# A nanobody against the molybdopterin synthase sulfur carrier subunit

The starting design was a 125-residue nanobody that lay with its CDR3 loop and neighbouring framework against the molybdopterin synthase sulfur carrier subunit from Gammaproteobacteria. All structures and binding outcomes here were predicted computationally, and none was measured.

Target sequence: MVEVLFFARIREQLGVDRLSLALPSAPINLQQFKQYLIENNDPSWAEVLLADNVVKAVNQEVVDDNHCLSEGDEIAFFPPVTGG

Starting nanobody: QVQLVESGGGLVQPGGSLRLSCAASGFTFDDYRMNWVRQPPGKGLEWVSDISSRDGTTTYADSVEGRFTIIRDNDKKMVYLQMTSLKTEDTAVYYCARGAQLKGPGGPHHMVDYEGQGTQVTVSS

Predicted complex (target, then binder):
């Protein structure tokens, strides 16, 4: 099982703060996993999860979409914030 | 049960001043970097300022540096944003936000894990 956490306004945009699920395949990277989430929830999730500059973390470390996932991972999504 | 409650927004004229307040509860306030972020009409979130939990170091977006001051009061669990020389471009919903506790230097340091409901600031003639 992996835990998926949606923080700040992403939680409100999706209407869910967390999910717990088995990975649908192995190997799977974060890009493929985001597509799985969109296909298995609602098409409107694409606008939120695929937005430019959405920040992703796995086990509290910032990662890119090529990061491979493992069972037991904690995957977090944070809203894009510009500036700085 | 993390809660952040903003207040102090309103309508001001260009060149005016306003002080925003944020009351925090439900977490160990002293351990977290605190932020102000804003959402101008029809745009995404824009980082404004943050203040470190440890040494009180402040940083500001270029667009507000010299005009805005972030302040924290760890005893009262409050964050403030003192805004001066306001411009029409400062019109936005302002959110108090808790800094995410992430490892390593890999991402933007403005990542936030909780935000409040926001307070509207409108700068108009």
């Amino acid at each position: 099982m992996v835990e998926v956490l949606f923080f700040a306004r992403i939680r409100e945009q999706l209407g869910v703060d967390r999910l717990s699920l088995a990975l649908p395949s192995a190997p799977i990277n974060l890009q493929q996993f985001k597509q799985y989430l969109i296909e298995n929830n609602d098409p409107s999730w694409a606008e939120v999860l695929l937005a430019d500059n959405v920040v992703k973390a796995v086990n509290q470390e910032v990662v890119d979409d090529n990061h491979c996932l493992s069972e037991g991972d904690e995957i977090a999504f944070f809203p894009p914030v510009t500036g700085g | 049960q993390v809660q952040l409650v903003e207040s102090g927004g309103g309508l001001v004229q260009p060149g005016g001043s306003l002080r925003l307040s944020c009351a925090a509860s439900g977490f160990t306030f002293d351990d977290y970097r605190m932020n102000w972020v804003r959402q101008p009409p029809g745009k995404g979130l824009e980082w404004v300022s943050d203040i470190s939990s440890r040494d009180g170091t402040t940083t500001y977006a270029d667009s507000v540096e010299g005009r805005f001051t972030i302040i924290r009061d760890n005893d009262k669990k409050m964050v403030y944003l003192q805004m001066t020389s306001l411009k029409t471009e400062d019109t936005a919903v302002y959110y108090c936000a808790r800094g995410a506790q992430l490892k390593g230097p890999g991402g933007p340091h403005h990542m936030v894990d909780y935000e409040g409901q926001g307070t509207q600031v409108t700068v108009s003639s």

Numbering runs sequentially along each chain, without an antibody scheme. In CDR3, Ala100, Leu102 and Met111 covered a largely hydrophobic target patch comprising Val55, Ala57, Val62 and Phe78. Binder residues 113 to 115 met the target between Phe7 and Arg11, where Glu115 formed a salt bridge with target Arg9. Framework residues Leu45 and Trp47 made backbone hydrogen bonds with Thr82 in the target's tail.

## H109Y

Binder His109 had no consistent contact with the target. With tyrosine there, predicted binding was essentially unchanged, and the starting design was kept. The new ring reached target Val55 and Val62, but the framework lost its contacts with target Arg9, so gains and losses may have cancelled.

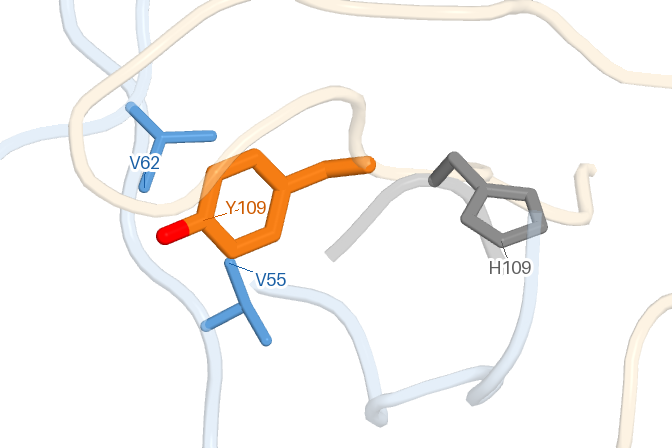
H109Y beside target Val55 and Val62, with the old side chain gray, the new one orange and target residues blue. Each close-up shows one of several predicted models, with close polar atoms joined by dashes; the discussion ignores those that don't recur across predictions.

## A100R

Binder Ala100 rested against target Phe78. Arginine increased predicted affinity, making this the best design so far. Arg100 also lay on Phe78, while binder Leu102 and Lys103 picked up target Val62. Arginine's flexible stem may suit the ring while leaving its charged tip in water.

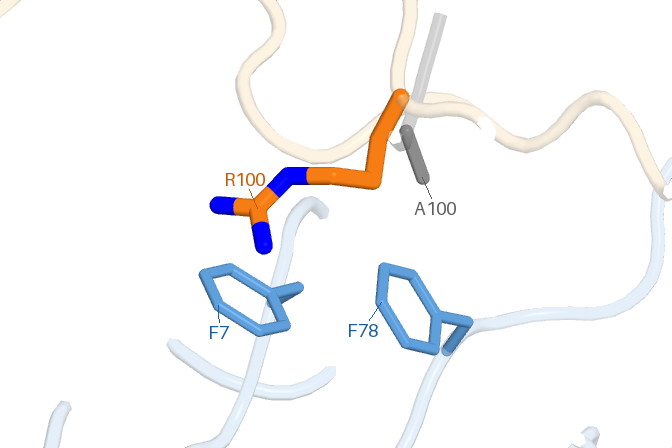
A100R beside target Phe7 and Phe78.

## R100L

Leucine next replaced that arginine against target Phe78. The variant ranked far lower and could not be placed reliably on the target. Hydrophobicity alone was apparently insufficient here.

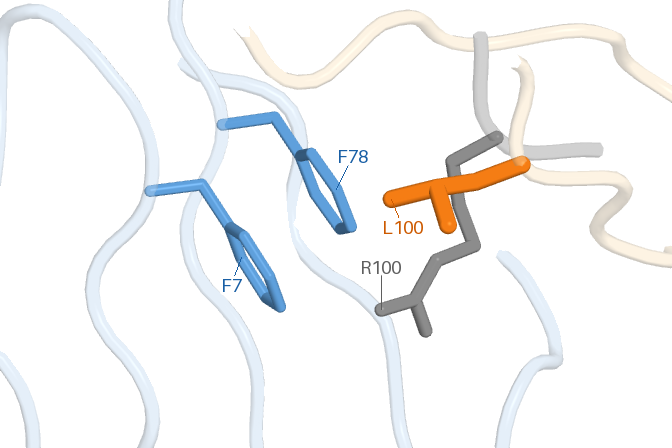
R100L with target Phe7 and Phe78.

## D113V

Binder Asp113 touched target Phe7 and made backbone hydrogen bonds with target Ala8 and Arg11. Valine sharply reduced predicted binding. No dependable complex emerged; a β-branched side chain may have disturbed this backbone, or the carboxylate may have mattered near the target's arginines.

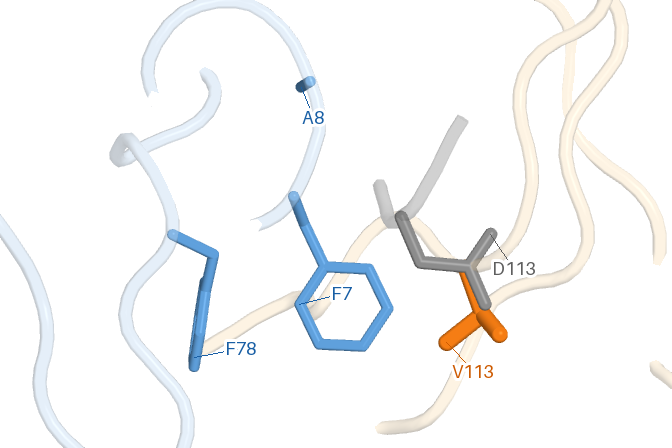
D113V among target Phe7, Ala8 and Phe78.

## Y114R

Binder Tyr114, which leaned on target Arg11, became arginine. The predicted effect was strongly negative, and the binding mode became uncertain. Setting a positive charge beside Arg11 probably exchanged a favorable aromatic contact for repulsion.

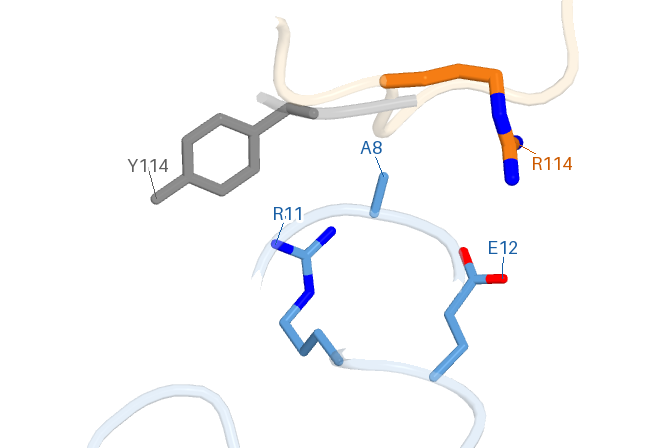
Y114R near target Ala8, Arg11 and Glu12.

## M111F

In the best design so far, Met111 touched target Val55 and Phe78. The phenylalanine variant was far inferior by the score. Its ring kept both contacts and added target Val62, but binder Lys103 lost its backbone hydrogen bond with target Gln60. The rigid bulk may have displaced the loop.

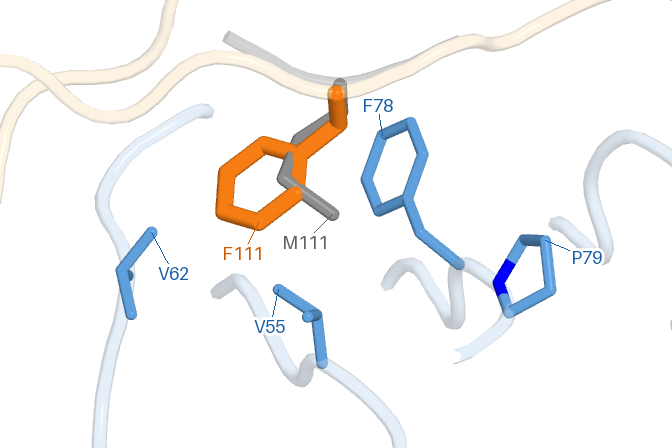
M111F with target Val55, Val62, Phe78 and Pro79.

## L102V

Binder Leu102 sat among target Gln60, Val62 and Phe78. Shortening it to valine decreased predicted affinity. Val102 touched the same residues, so the contacts alone did not explain the loss, though leucine may fill the space more snugly.

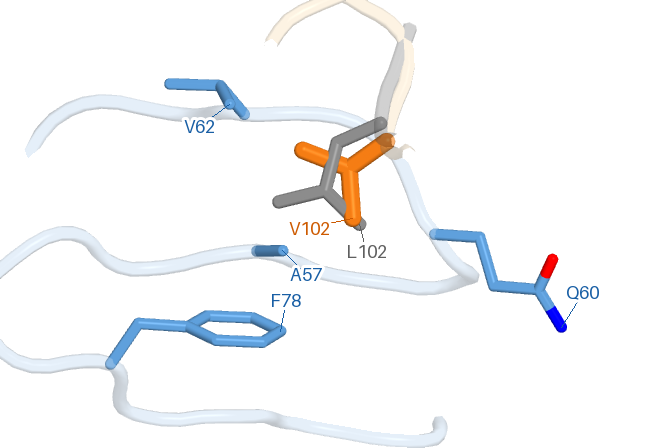
L102V among target Ala57, Gln60, Val62 and Phe78.

## R100F

Phenylalanine took the place of binder Arg100 against target Phe78. This variant ranked lower. The ring touched both Phe7 and Phe78 of the target, and binder Asp113 gained a salt bridge with target Arg11. Contacts lost elsewhere, with target Ala8, Arg9 and Gln60, perhaps outweighed those gains.

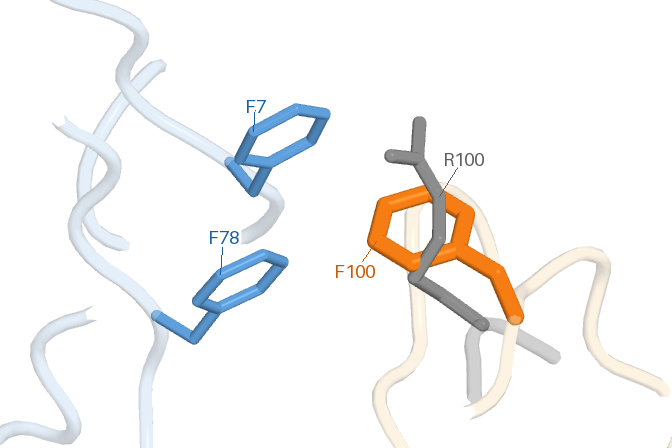
R100F beside target Phe7 and Phe78.

## L102Q

Binder Leu102, in contact with target Gln60, Val62 and Phe78, was changed to glutamine. Predicted affinity decreased steeply, and the complex was poorly defined. A polar amide would probably be costly to bury against valine and phenylalanine.

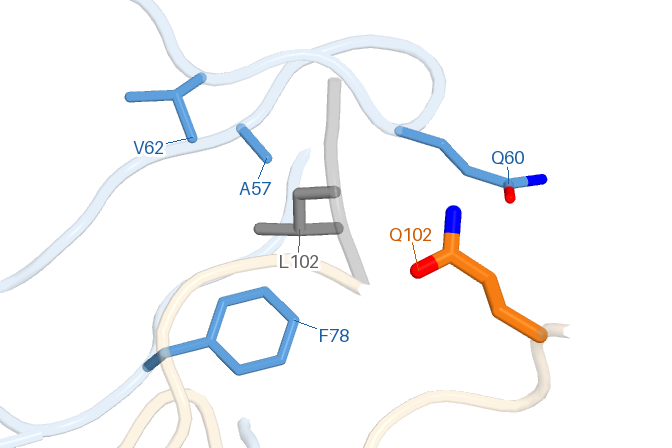
L102Q laid onto the earlier design's pose, with target Ala57, Gln60, Val62 and Phe78.

## R100W

This change put tryptophan where binder Arg100 had met target Phe78. Predicted binding was greatly reduced. With no trustworthy placement to inspect, one can only suspect that the broad, rigid indole fitted poorly where arginine could bend.

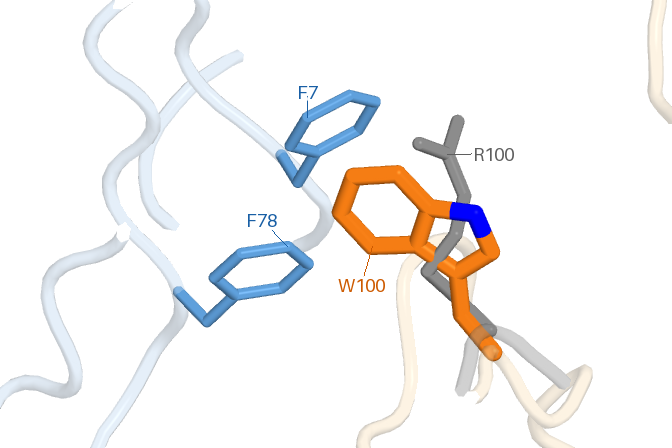
R100W with target Phe7 and Phe78.

## D113I

Isoleucine replaced binder Asp113, the partner of target Phe7, Ala8 and Arg11. The variant ranked far lower and had no well-defined binding mode. It echoed valine, suggesting that branched hydrophobic side chains suit this position poorly.

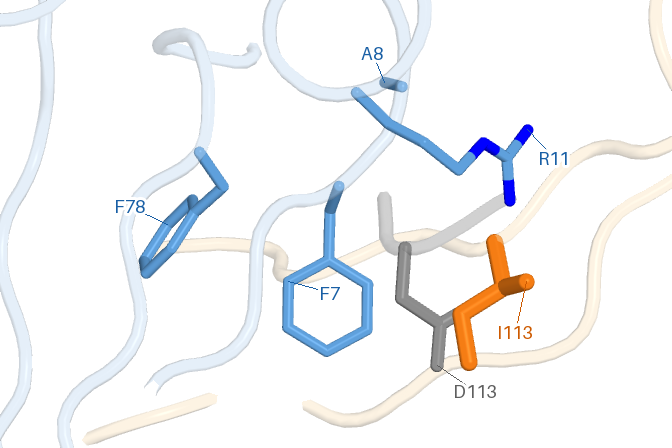
D113I among target Phe7, Ala8, Arg11 and Phe78.

## R100I

Binder Arg100, still lying on target Phe78, became isoleucine. The result was inferior by the score. Ile100 kept the Phe78 contact, while binder Glu115 slipped off target Ala8. That small difference explained little, but another hydrophobic replacement had fallen short of arginine.

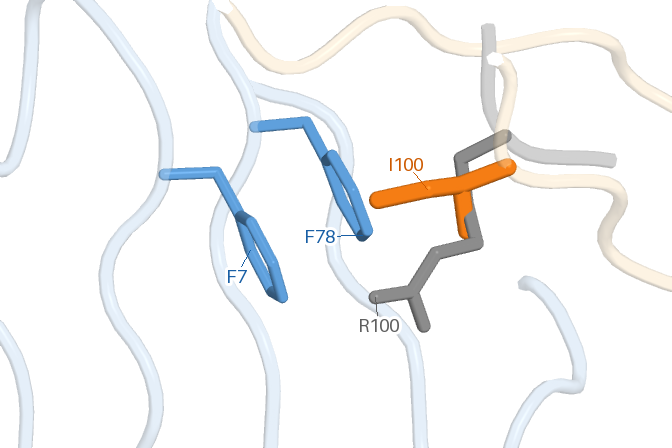
R100I beside target Phe7 and Phe78.

## M111D

Aspartate was substituted for binder Met111, which touched target Val55 and Phe78. The predicted effect was severely negative. The nanobody found no convincing position, plausibly because this nonpolar surface offers a carboxylate nothing in return for shedding its water.

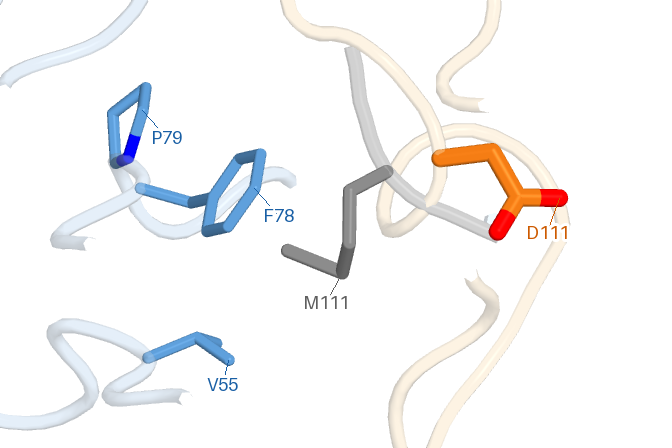
M111D laid onto the earlier design's pose, with target Val55, Phe78 and Pro79.

## M111V

Valine was substituted for the same methionine against target Val55 and Phe78. Predicted affinity increased greatly, and this variant, which retained Arg100, became the best design so far.

Val111 kept both contacts. Target Phe78 now met binder Asp113 in place of Arg100, and binder Lys103 lost its hydrogen bond with target Gln60. A compact hydrophobic side chain may have let the loop settle more comfortably. M111F had lost that same bond, so its poor result more likely reflected bulk than the missing bond.

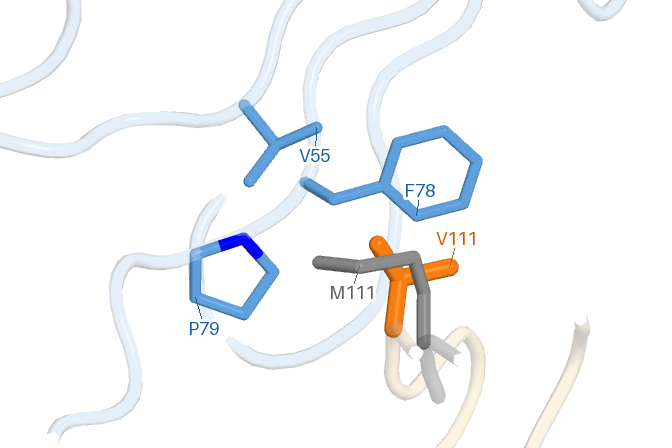
M111V with target Val55, Phe78 and Pro79.

## H109D

Binder His109 now touched target Val62. Changing it to aspartate left predicted binding about the same, so histidine stayed. Asp109 made no lasting contact, and other contacts shifted in both directions, suggesting that this position contributed little.

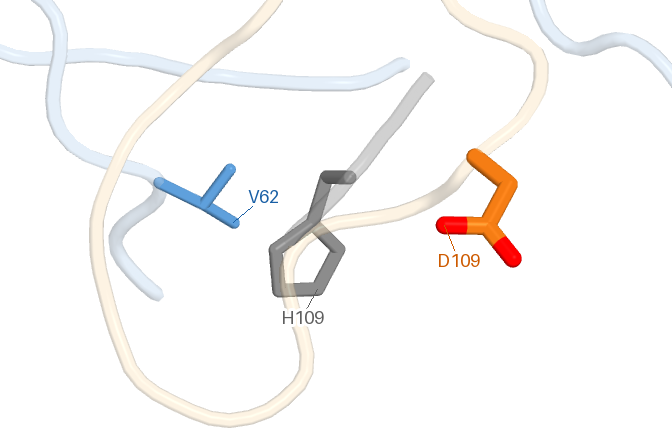
H109D near target Val62.

## V111W

Binder Val111, seated on target Val55 and Phe78, became tryptophan. The variant ranked far below the best design so far, and its placement was unreliable. As with phenylalanine, an aromatic ring was probably too large for the site.

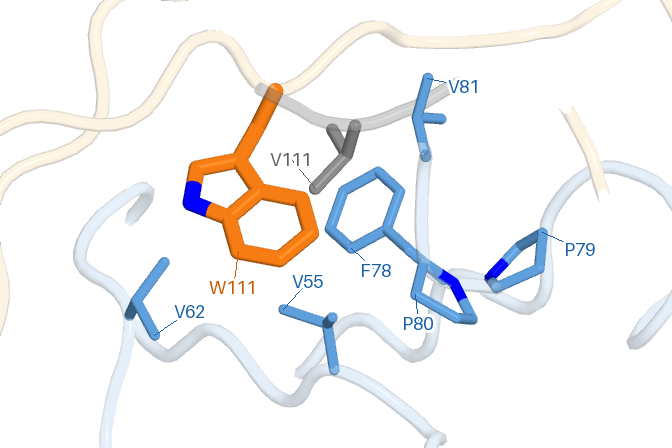
V111W with target Val55, Val62, Phe78, Pro79, Pro80 and Val81.

## R100S

By now binder Arg100 only grazed target Phe7, Gln60 and Phe78. Serine in its place reduced predicted binding. Ser100 just brushed Phe78, and the reshuffled contacts elsewhere gave no clear explanation. Arginine may contribute through its charge or by shaping the loop.

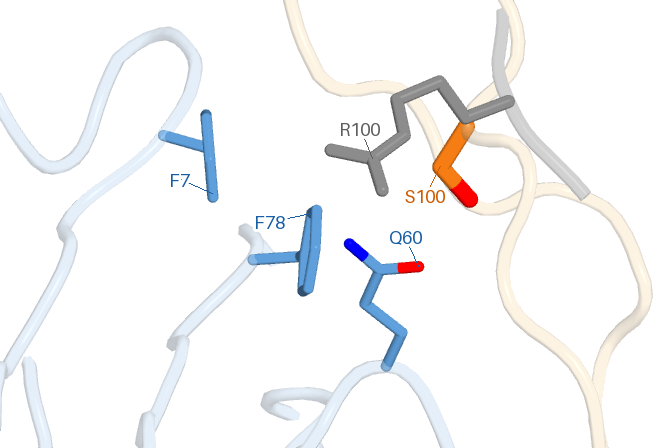
R100S near target Phe7, Gln60 and Phe78.

## D113I alongside Val111

Isoleucine again replaced binder Asp113, which now touched target Phe78 as well as Phe7, Ala8 and Arg11. Predicted affinity decreased sharply. This time the complex could be interpreted: Ile113 kept both aromatic contacts and the Ala8 hydrogen bond, but lost the backbone bond to Arg11. That loss, or removal of the negative charge, may have been responsible.

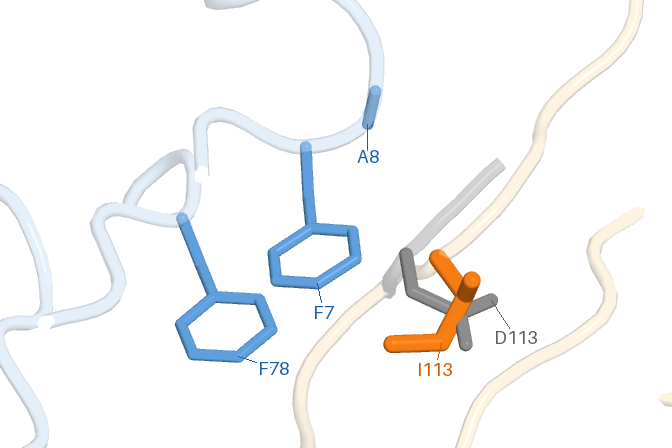
D113I with target Phe7, Ala8 and Phe78.

## The final design and what the target wants

The best design overall carried A100R and M111V. It ranked far higher than the starting design, and its interface was predicted with moderate confidence.

Final nanobody: QVQLVESGGGLVQPGGSLRLSCAASGFTFDDYRMNWVRQPPGKGLEWVSDISSRDGTTTYADSVEGRFTIIRDNDKKMVYLQMTSLKTEDTAVYYCARGRQLKGPGGPHHVVDYEGQGTQVTVSS

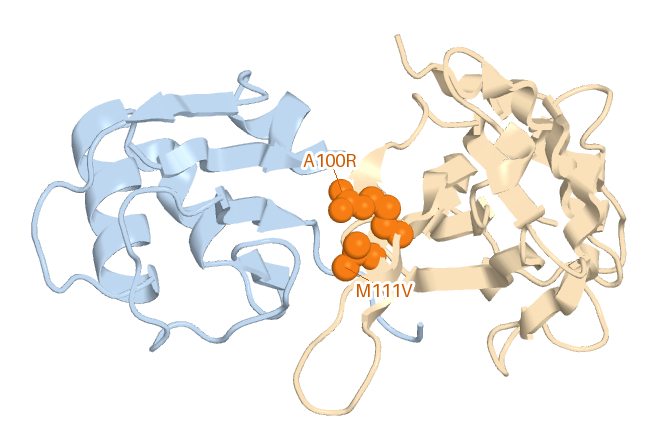
The final complex, with the target pale blue, the binder pale orange and the side chains changed by A100R and M111V as orange spheres.

The predictions favor well-sized aliphatic side chains over the target's Val55, Val62 and Phe78 patch. At binder position 111 that meant valine over methionine, with aromatics and aspartate to be avoided. At 102, leucine was preferred to shorter valine and especially to polar glutamine. At 100, arginine outranked every small, branched or aromatic alternative tried, despite little direct contact in the end. Position 109 tolerated both replacements.

Near the target's Arg9 and Arg11, the predictions favor keeping binder Asp113 and Tyr114, avoiding branched hydrophobic residues at the former and arginine at the latter. The binder's Glu115 salt bridge, Gln39 hydrogen bond and backbone bonds from Leu45, Trp47 and Lys103 completed the modelled interface, although those positions were never varied.